# Designing a minibinder against BoxB

The target is BoxB, a subunit of bacterial benzoyl-CoA 2,3-epoxidase.

Target sequence: MPGEYRAPLRRLIVTQGDTEPASVEQQRHLGITCPSLYDLRNLFQINVEEGRHLWAMVYLLHAYFGRDGREEAEMLLERHSGDADKPRILGAFNEPTPDWLSYYMFTYFTDRDGKYQLAALAESGFDPLARTCQFMLTEEAHHMFVGETGICVLPNARVKS

Starting binder sequence: MKKAEEFAKEMRKDIQIILDRYKDLPTEDRIDVIEEQIDEMEDQLDDLLDKADDMDPEIAEGMIKIYKEDLKFMKKELKKLKKKLQ

Structure prediction before any mutation:
Amino acid sequence: MPGEYRAPLRRLIVTQGDTEPASVEQQRHLGITCPSLYDLRNLFQINVEEGRHLWAMVYLLHAYFGRDGREEAEMLLERHSGDADKPRILGAFNEPTPDWLSYYMFTYFTDRDGKYQLAALAESGFDPLARTCQFMLTEEAHHMFVGETGICVLPNARVKS
Amino acid sequence: MKKAEEFAKEMRKDIQIILDRYKDLPTEDRIDVIEEQIDEMEDQLDDLLDKADDMDPEIAEGMIKIYKEDLKFMKKELKKLKKKLQ
Repeated sequence: MPGEYRAPLRRLIVTQGDTEPASVEQQRHLGITCPSLYDLRNLFQINVEEGRHLWAMVYLLHAYFGRDGREEAEMLLERHSGDADKPRILGAFNEPTPDWLSYYMFTYFTDRDGKYQLAALAESGFDPLARTCQFMLTEEAHHMFVGETGICVLPNARVKS
Repeated sequence: MKKAEEFAKEMRKDIQIILDRYKDLPTEDRIDVIEEQIDEMEDQLDDLLDKADDMDPEIAEGMIKIYKEDLKFMKKELKKLKKKLQ
């Protein structure tokens, strides 16, 4: 890996990795008020996918980015959504997700933006990251589908009858 | 890395929500929900195994381990519910 790209690449991996646990932290509670079994299964599947995306980013930082990578991997584990002392990096990931409408809106828009970043990383010259991001893109398509279909069938917009 | 086991433990919070969400349903219906979830997880594991050659070997190994540990936990919870039916 070229030395001039190492630090920018590490920062991109850290930012991407920080979003994975953050969305889970924001949304796990919604399972308690889940509107249907279908929605609960989709939420669980997304949370599982986010967990393994975090694992991949932590592994890359730990294995390829020396002491700085190991320190950033530890910080990812210490940050929490909405934490006063150690908040998530991106502001949107520190806001609570109060209901299923907000969840579907947030999921659709954040995954749409994340798809472009993952596509760029998948074309990087750093093969371990590029191959990992190609796999992540297949799961990101599922997240966008869940968000899009959830928005289209919002409970508040349905006719009860 | 030993961190894979820690990540698997985080997924158990989501599994517990599934177990609790439908706790007031008849045991047979809860078994059906958990069996459907296990089927989905097994399908995802199969997809991951099919794609493992396209990933960094260490990342693939860690993801597979995390998934297998969580699948094992779900199966344990299914056994407990099936015992209640007897």

All structures and binding effects here are computed predictions, not experimental findings.

## 1. F7V, M11K and K51Y

In the starting binder, Phe7, Met11 and Lys51 touch target Leu54, Val48 and Phe135, respectively. Following these changes, the target is predicted to be bound far worse. No reliable pose emerges, so the contacts cannot explain why, though losing nonpolar surface on the binder's first helix may contribute. The starting design remains the parent.

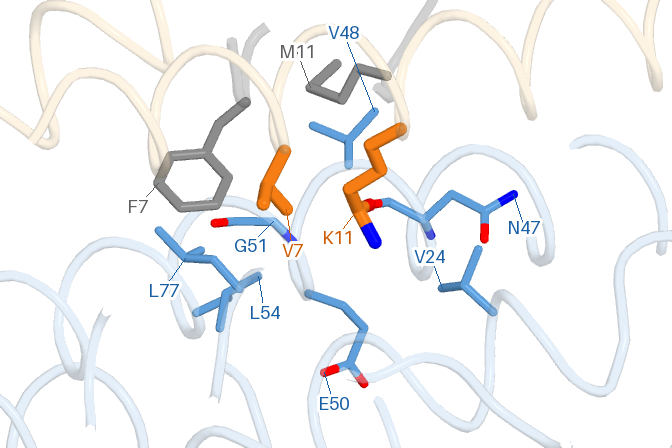
M11K and F7V near target Val48 and Leu54, with old side chains gray, new ones orange and target residues blue. Only one of the repeated predictions is pictured each time, with dashes for its possible hydrogen bonds; the description keeps to bonds found in a majority of the models.

## 2. I15L, Y22F and M74L

Ile15 rests against target Phe44 and Tyr22 against target Leu37, while Met74 has no lasting contact. This candidate is expected to bind more avidly than the parent, and replaces it. Leu15 adds target Asn47, Leu74 reaches target Phe44, and Phe22 settles among target Cys34, Ser36, Leu37 and Leu40. Better hydrophobic packing is plausible, but no single change can be credited.

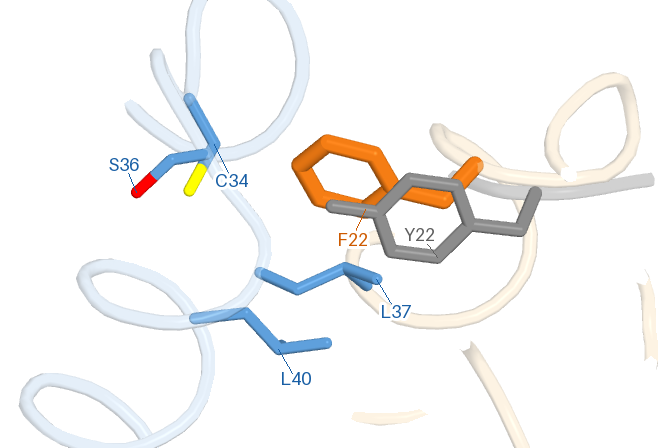
Y22F beside target Cys34, Ser36, Leu37 and Leu40.

## 3. I66M

Ile66, in the third helix, lies against target Arg52 and Trp55. The variant is predicted to associate more readily than the parent, and I66M is carried forward. Met66 keeps the same partners; its flexible, unbranched chain may fit them more comfortably.

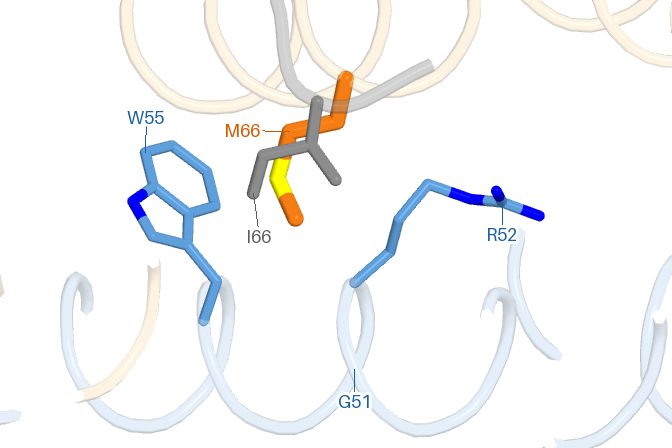
I66M with target Gly51, Arg52 and Trp55.

## 4. M1F

The binder's N-terminal Met1 nestles among target Trp55, Val58, Tyr59 and His62. After M1F, modelled binding is far worse than the parent's. Phe1 retains only Trp55, suggesting that a rigid ring cannot follow this surface as methionine does.

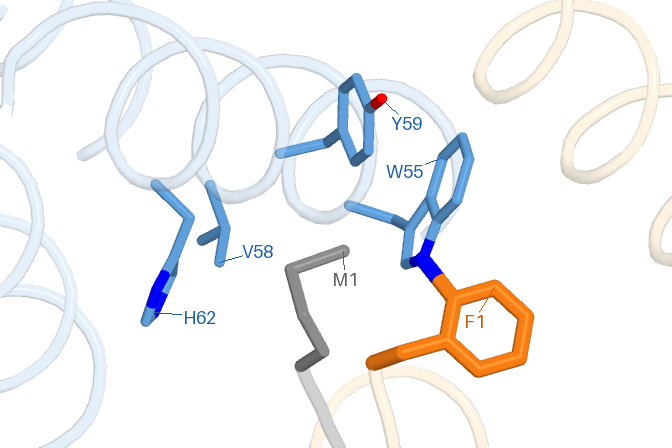
M1F near target Trp55, Val58, Tyr59 and His62.

## 5. F7Y, L15M and V33F

Phe7 touches target Pro21, Val24, Gly51 and Leu54; Leu15 meets target Leu40 and Phe44; Val33 meets target Leu37, Tyr38 and Arg41. The candidate is expected to bind less avidly than the parent. Tyr7 hydrogen-bonds to target Glu25 but leaves Val24 and Gly51, Met15 trades target Leu40 for Val48, and Phe33 reaches Leu40 and Phe44. The new bond may not offset the rearranged packing.

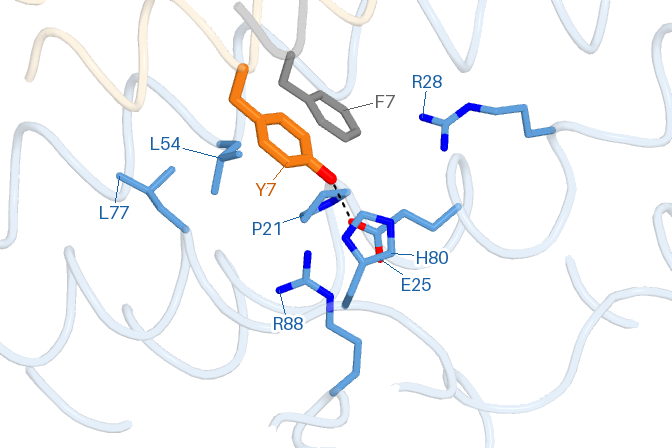
F7Y among target Pro21, Glu25 and Leu54.

## 6. E36D

Glu36, in the second helix, has a backbone hydrogen bond with target Arg41. The variant is predicted to associate about as readily as the parent, which stays. Asp36 preserves both bond and charge, probably making the shorter chain tolerable.

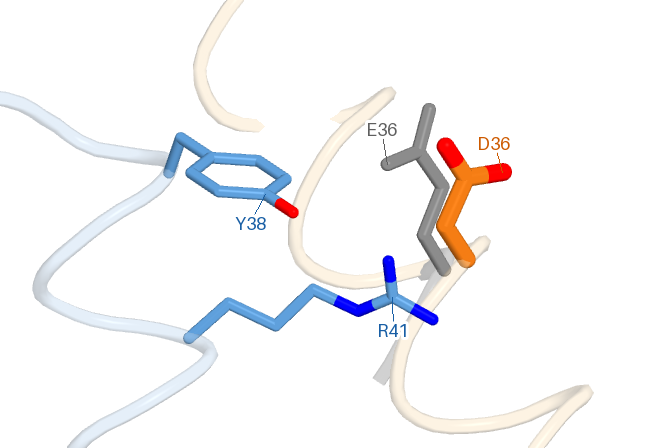
E36D beside target Tyr38 and Arg41.

## 7. D56E, P57K and K65L

Loop residue Asp56 hydrogen-bonds to target Tyr64; Pro57 and Lys65 make no persistent contact. With these changes, the target is predicted to be bound worse than by the parent. Glu56 bonds to target Tyr59 as well, while Lys57 and Leu65 remain unengaged. The pose shifts, drawing binder Phe7 off target Pro21 and Val24, perhaps because proline helped position the third helix.

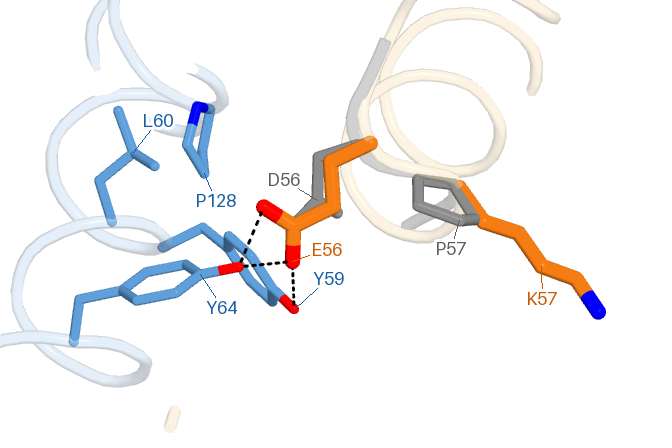
D56E and P57K near target Tyr59, Tyr64 and Pro128.

## 8. I18L, D56E and Y67F

Ile18 touches target Gly31 and Leu40, and Asp56 bonds to target Tyr64. Tyr67 hydrogen-bonds to target Arg52 and Glu139 and leans on Phe135. This binder is expected to bind about as avidly as the parent and is not kept. Leu18 holds the same partners, Glu56 adds target Tyr59, and Phe67 keeps only packing with Arg52. Gains and losses may cancel.

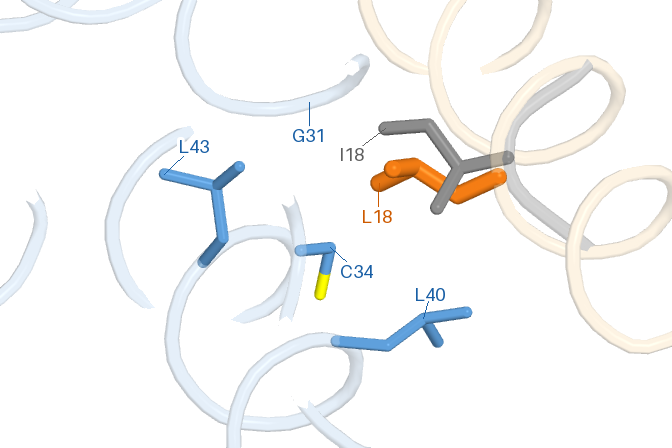
I18L with target Gly31, Cys34, Leu40 and Leu43.

## 9. M1E, R21P and L74V

Met1 covers the patch around target Trp55, Arg21 hydrogen-bonds to the target backbone at Ile32 and Cys34, and Leu74 touches target Phe44. The variant is predicted to associate far less readily than the parent. There is no dependable pose to interpret; charge on an aromatic patch and proline within a helix are both suspects.

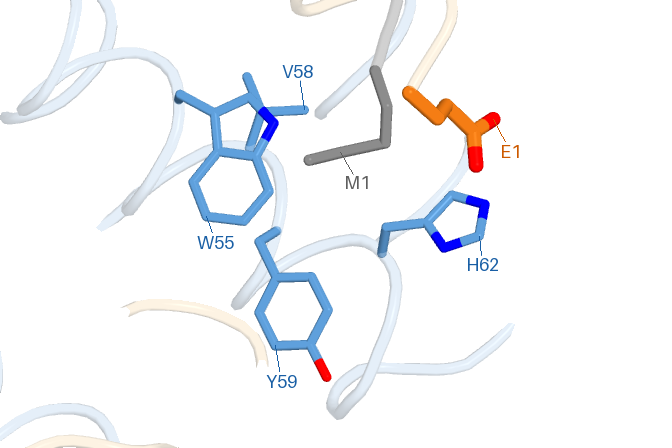
M1E near target Trp55, Val58, Tyr59 and His62.

## 10. A8S

Ala8, in the first helix, has no regular target contact. Following A8S, the target is predicted to be bound better, and this candidate becomes the parent. Ser8 only grazes target Gly51. Elsewhere, binder Met11 gains target Val48 and binder Gln44 bonds to target Gln45, so the benefit may be indirect.

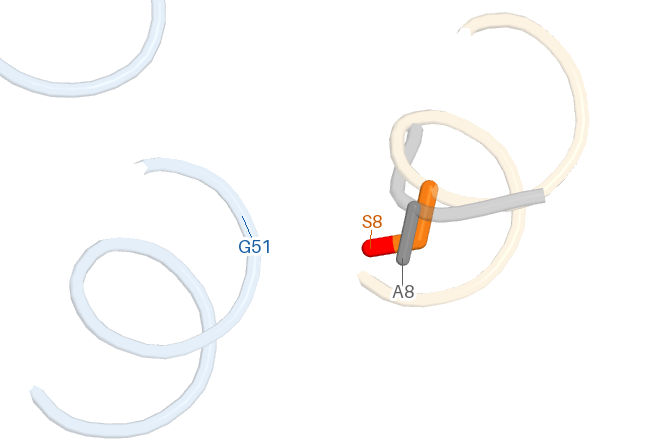
A8S beside target Gly51.

## 11. F22I, D29L and Q44F

Phe22 sits among target Cys34, Ser36, Leu37 and Leu40, Asp29 brushes Leu37, and Gln44 hydrogen-bonds to target Gln45, Glu49 and His142. The candidate is expected to bind far less avidly than the parent. Leu29 engages Leu37, but Ile22 merely skims Leu40, and the binder's new Phe44 rests on target Glu139 without those bonds. Lost aromatic packing and lost polar pairing could both matter.

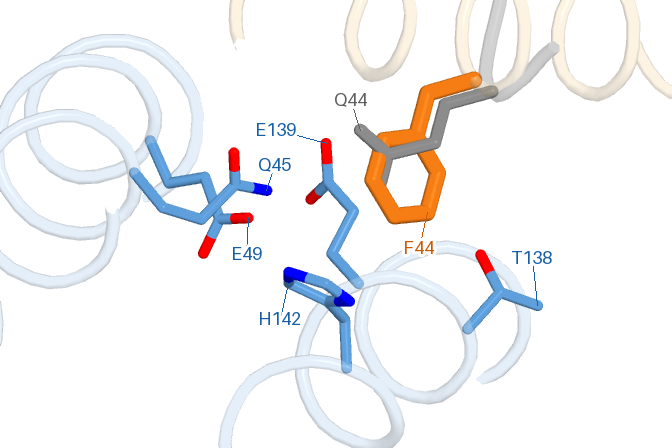
Q44F among target Gln45, Glu49, Glu139 and His142.

## 12. D29A

Asp29 only just reaches target Leu37. The variant is computed to associate about as readily as the parent, which stays. Ala29 is equally peripheral, suggesting that this side chain contributes little.

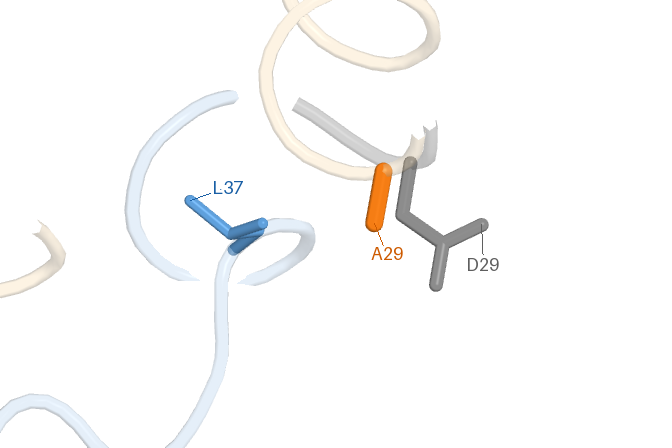
D29A beside target Leu37.

## 13. L48F

Leu48, in the second helix, lies against target Phe135. After L48F, predicted binding roughly matches the parent's, and the change is dropped. Phe48 keeps that partner while binder Tyr67 loses it, so the ring may simply redistribute packing.

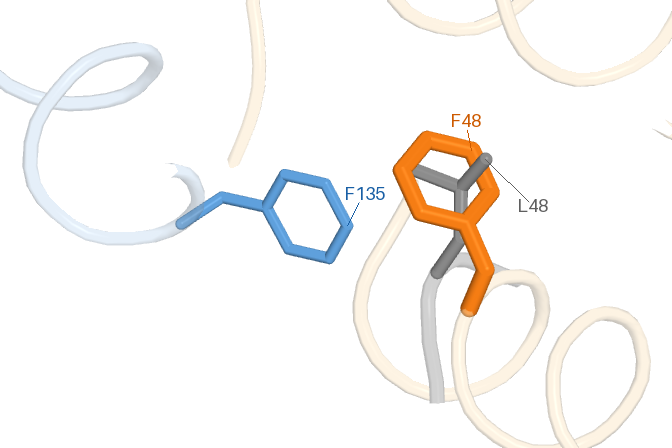
L48F beside target Phe135.

## 14. V33F

Val33 touches target Leu37 and Arg41. The binder with V33F alone is expected to bind less avidly than the parent. Phe33 leaves Leu37 for target Leu40 and Phe44, and contacts along the binder's first helix rearrange. Its bulk probably disturbs the fit, as it may have in candidate 5.

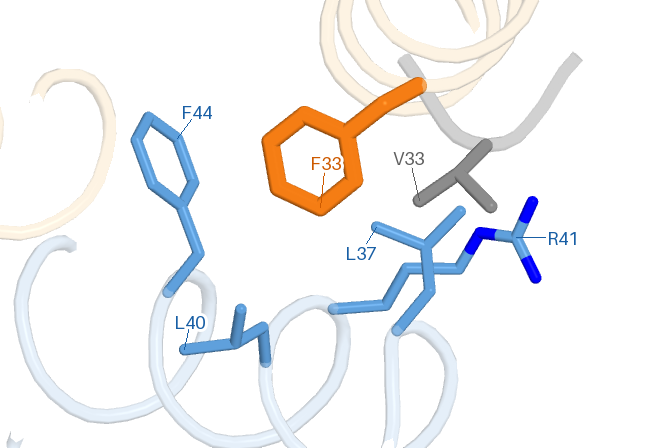
V33F among target Leu37, Leu40, Arg41 and Phe44.

## 15. F7H

Phe7 covers target Pro21, Val24 and Leu54. The variant is predicted to associate less readily than the parent. His7 retains only Leu54, likely because a smaller, more polar ring suits this hydrophobic patch poorly.

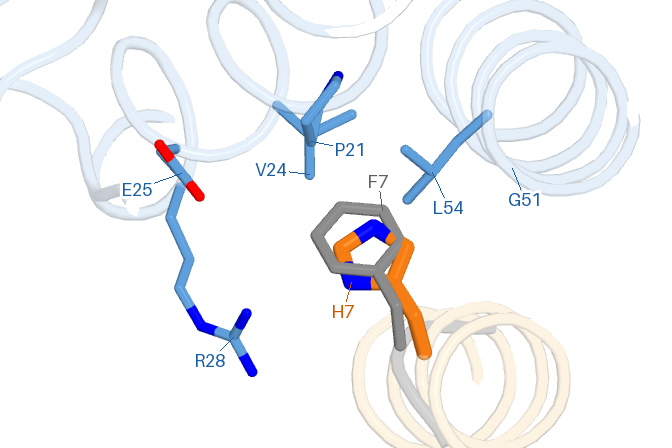
F7H near target Pro21, Val24 and Leu54.

## 16. M11R, D54L and F73L

Met11 touches target Asn47 and Val48, Asp54 lies against target Arg131 with a backbone hydrogen bond, and Phe73 meets target Phe44. Following these changes, modelled binding is worse than the parent's. Arg11 bonds to Asn47 but leaves Val48, Leu54 keeps only the backbone bond, and Leu73 still reaches Phe44. Reduced packing may be responsible, though no change is isolated.

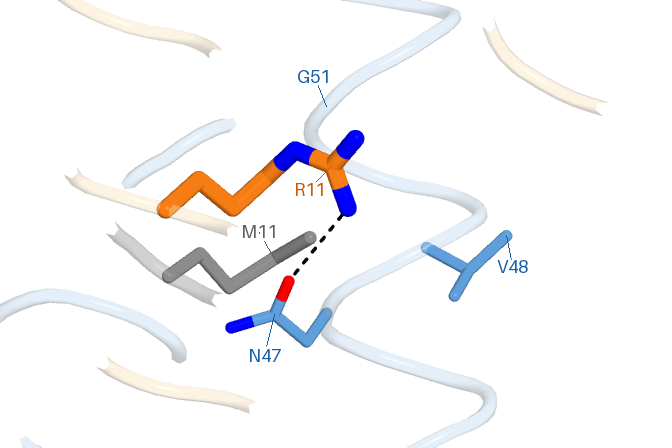
M11R with target Asn47, Val48 and Gly51.

## 17. M63E

Met63, in the third helix, contacts target Arg52 and Phe135. This candidate is expected to bind far less avidly than the parent. Glu63 forms a salt bridge with Arg52, but both it and binder Tyr67 lose Phe135. The bridge probably cannot repay the lost packing and the cost of removing water from a carboxylate.

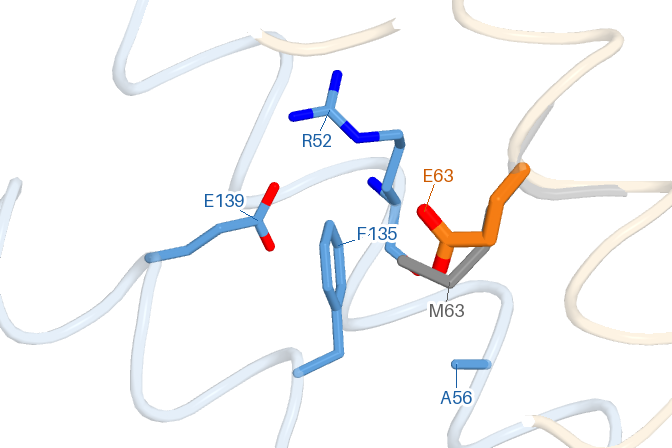
M63E among target Arg52, Phe135 and Glu139.

## 18. D70N

Asp70 touches target Val48 and forms a salt bridge with target Arg52. The variant is predicted to associate about as readily as the parent, which stays. Asn70 keeps Val48 without the bridge, suggesting that the charge is dispensable.

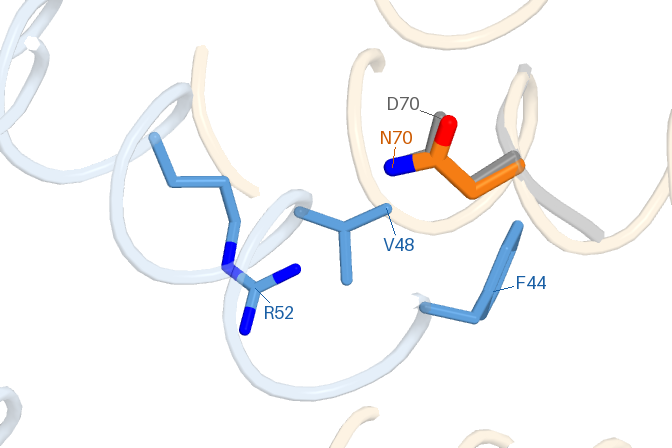
D70N near target Phe44, Val48 and Arg52.

## What the predictions favor

The best design is candidate 10, carrying A8S, I15L, Y22F, I66M and M74L. It is predicted to bind far better than the start, with a confidently modelled interface.

Final binder sequence: MKKAEEFSKEMRKDLQIILDRFKDLPTEDRIDVIEEQIDEMEDQLDDLLDKADDMDPEIAEGMIKMYKEDLKFLKKELKKLKKKLQ

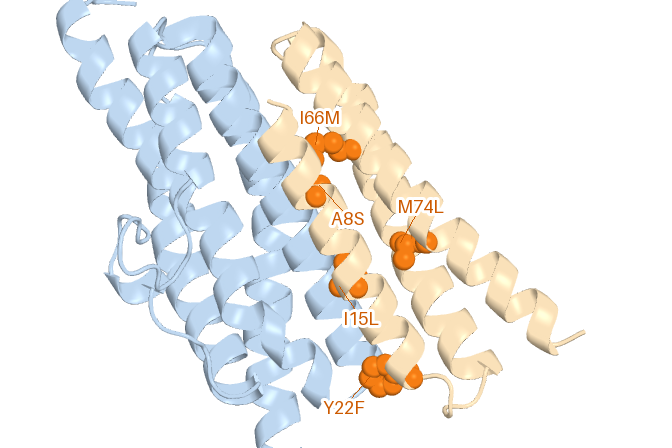
The final complex, with the target pale blue, the binder pale orange and side chains that differ from the start as orange spheres.

The predictions favor nonpolar side chains matched in shape to each patch. On the binder, that means flexible methionines at 1 and 66 against target Trp55 and at 63 against target Arg52 and Phe135, phenylalanine at 7 over target Pro21, Val24 and Leu54, and compact valine at 33. Binder Leu15, Phe22 and Leu74 are favored as a set along the target stretch from Cys34 to Phe44, and serine is preferred to alanine at 8. The hydrogen bonds of binder Arg21 and Gln44 seem worth keeping, although neither residue is changed alone. Positions 29, 36, 48 and 70 tolerate the single changes tried.

The predictions argue against phenylalanine at 1 or 33, histidine at 7 and glutamate at 63. On this surface, a new hydrogen bond or salt bridge appears to be a poor trade for well-fitted hydrophobic packing.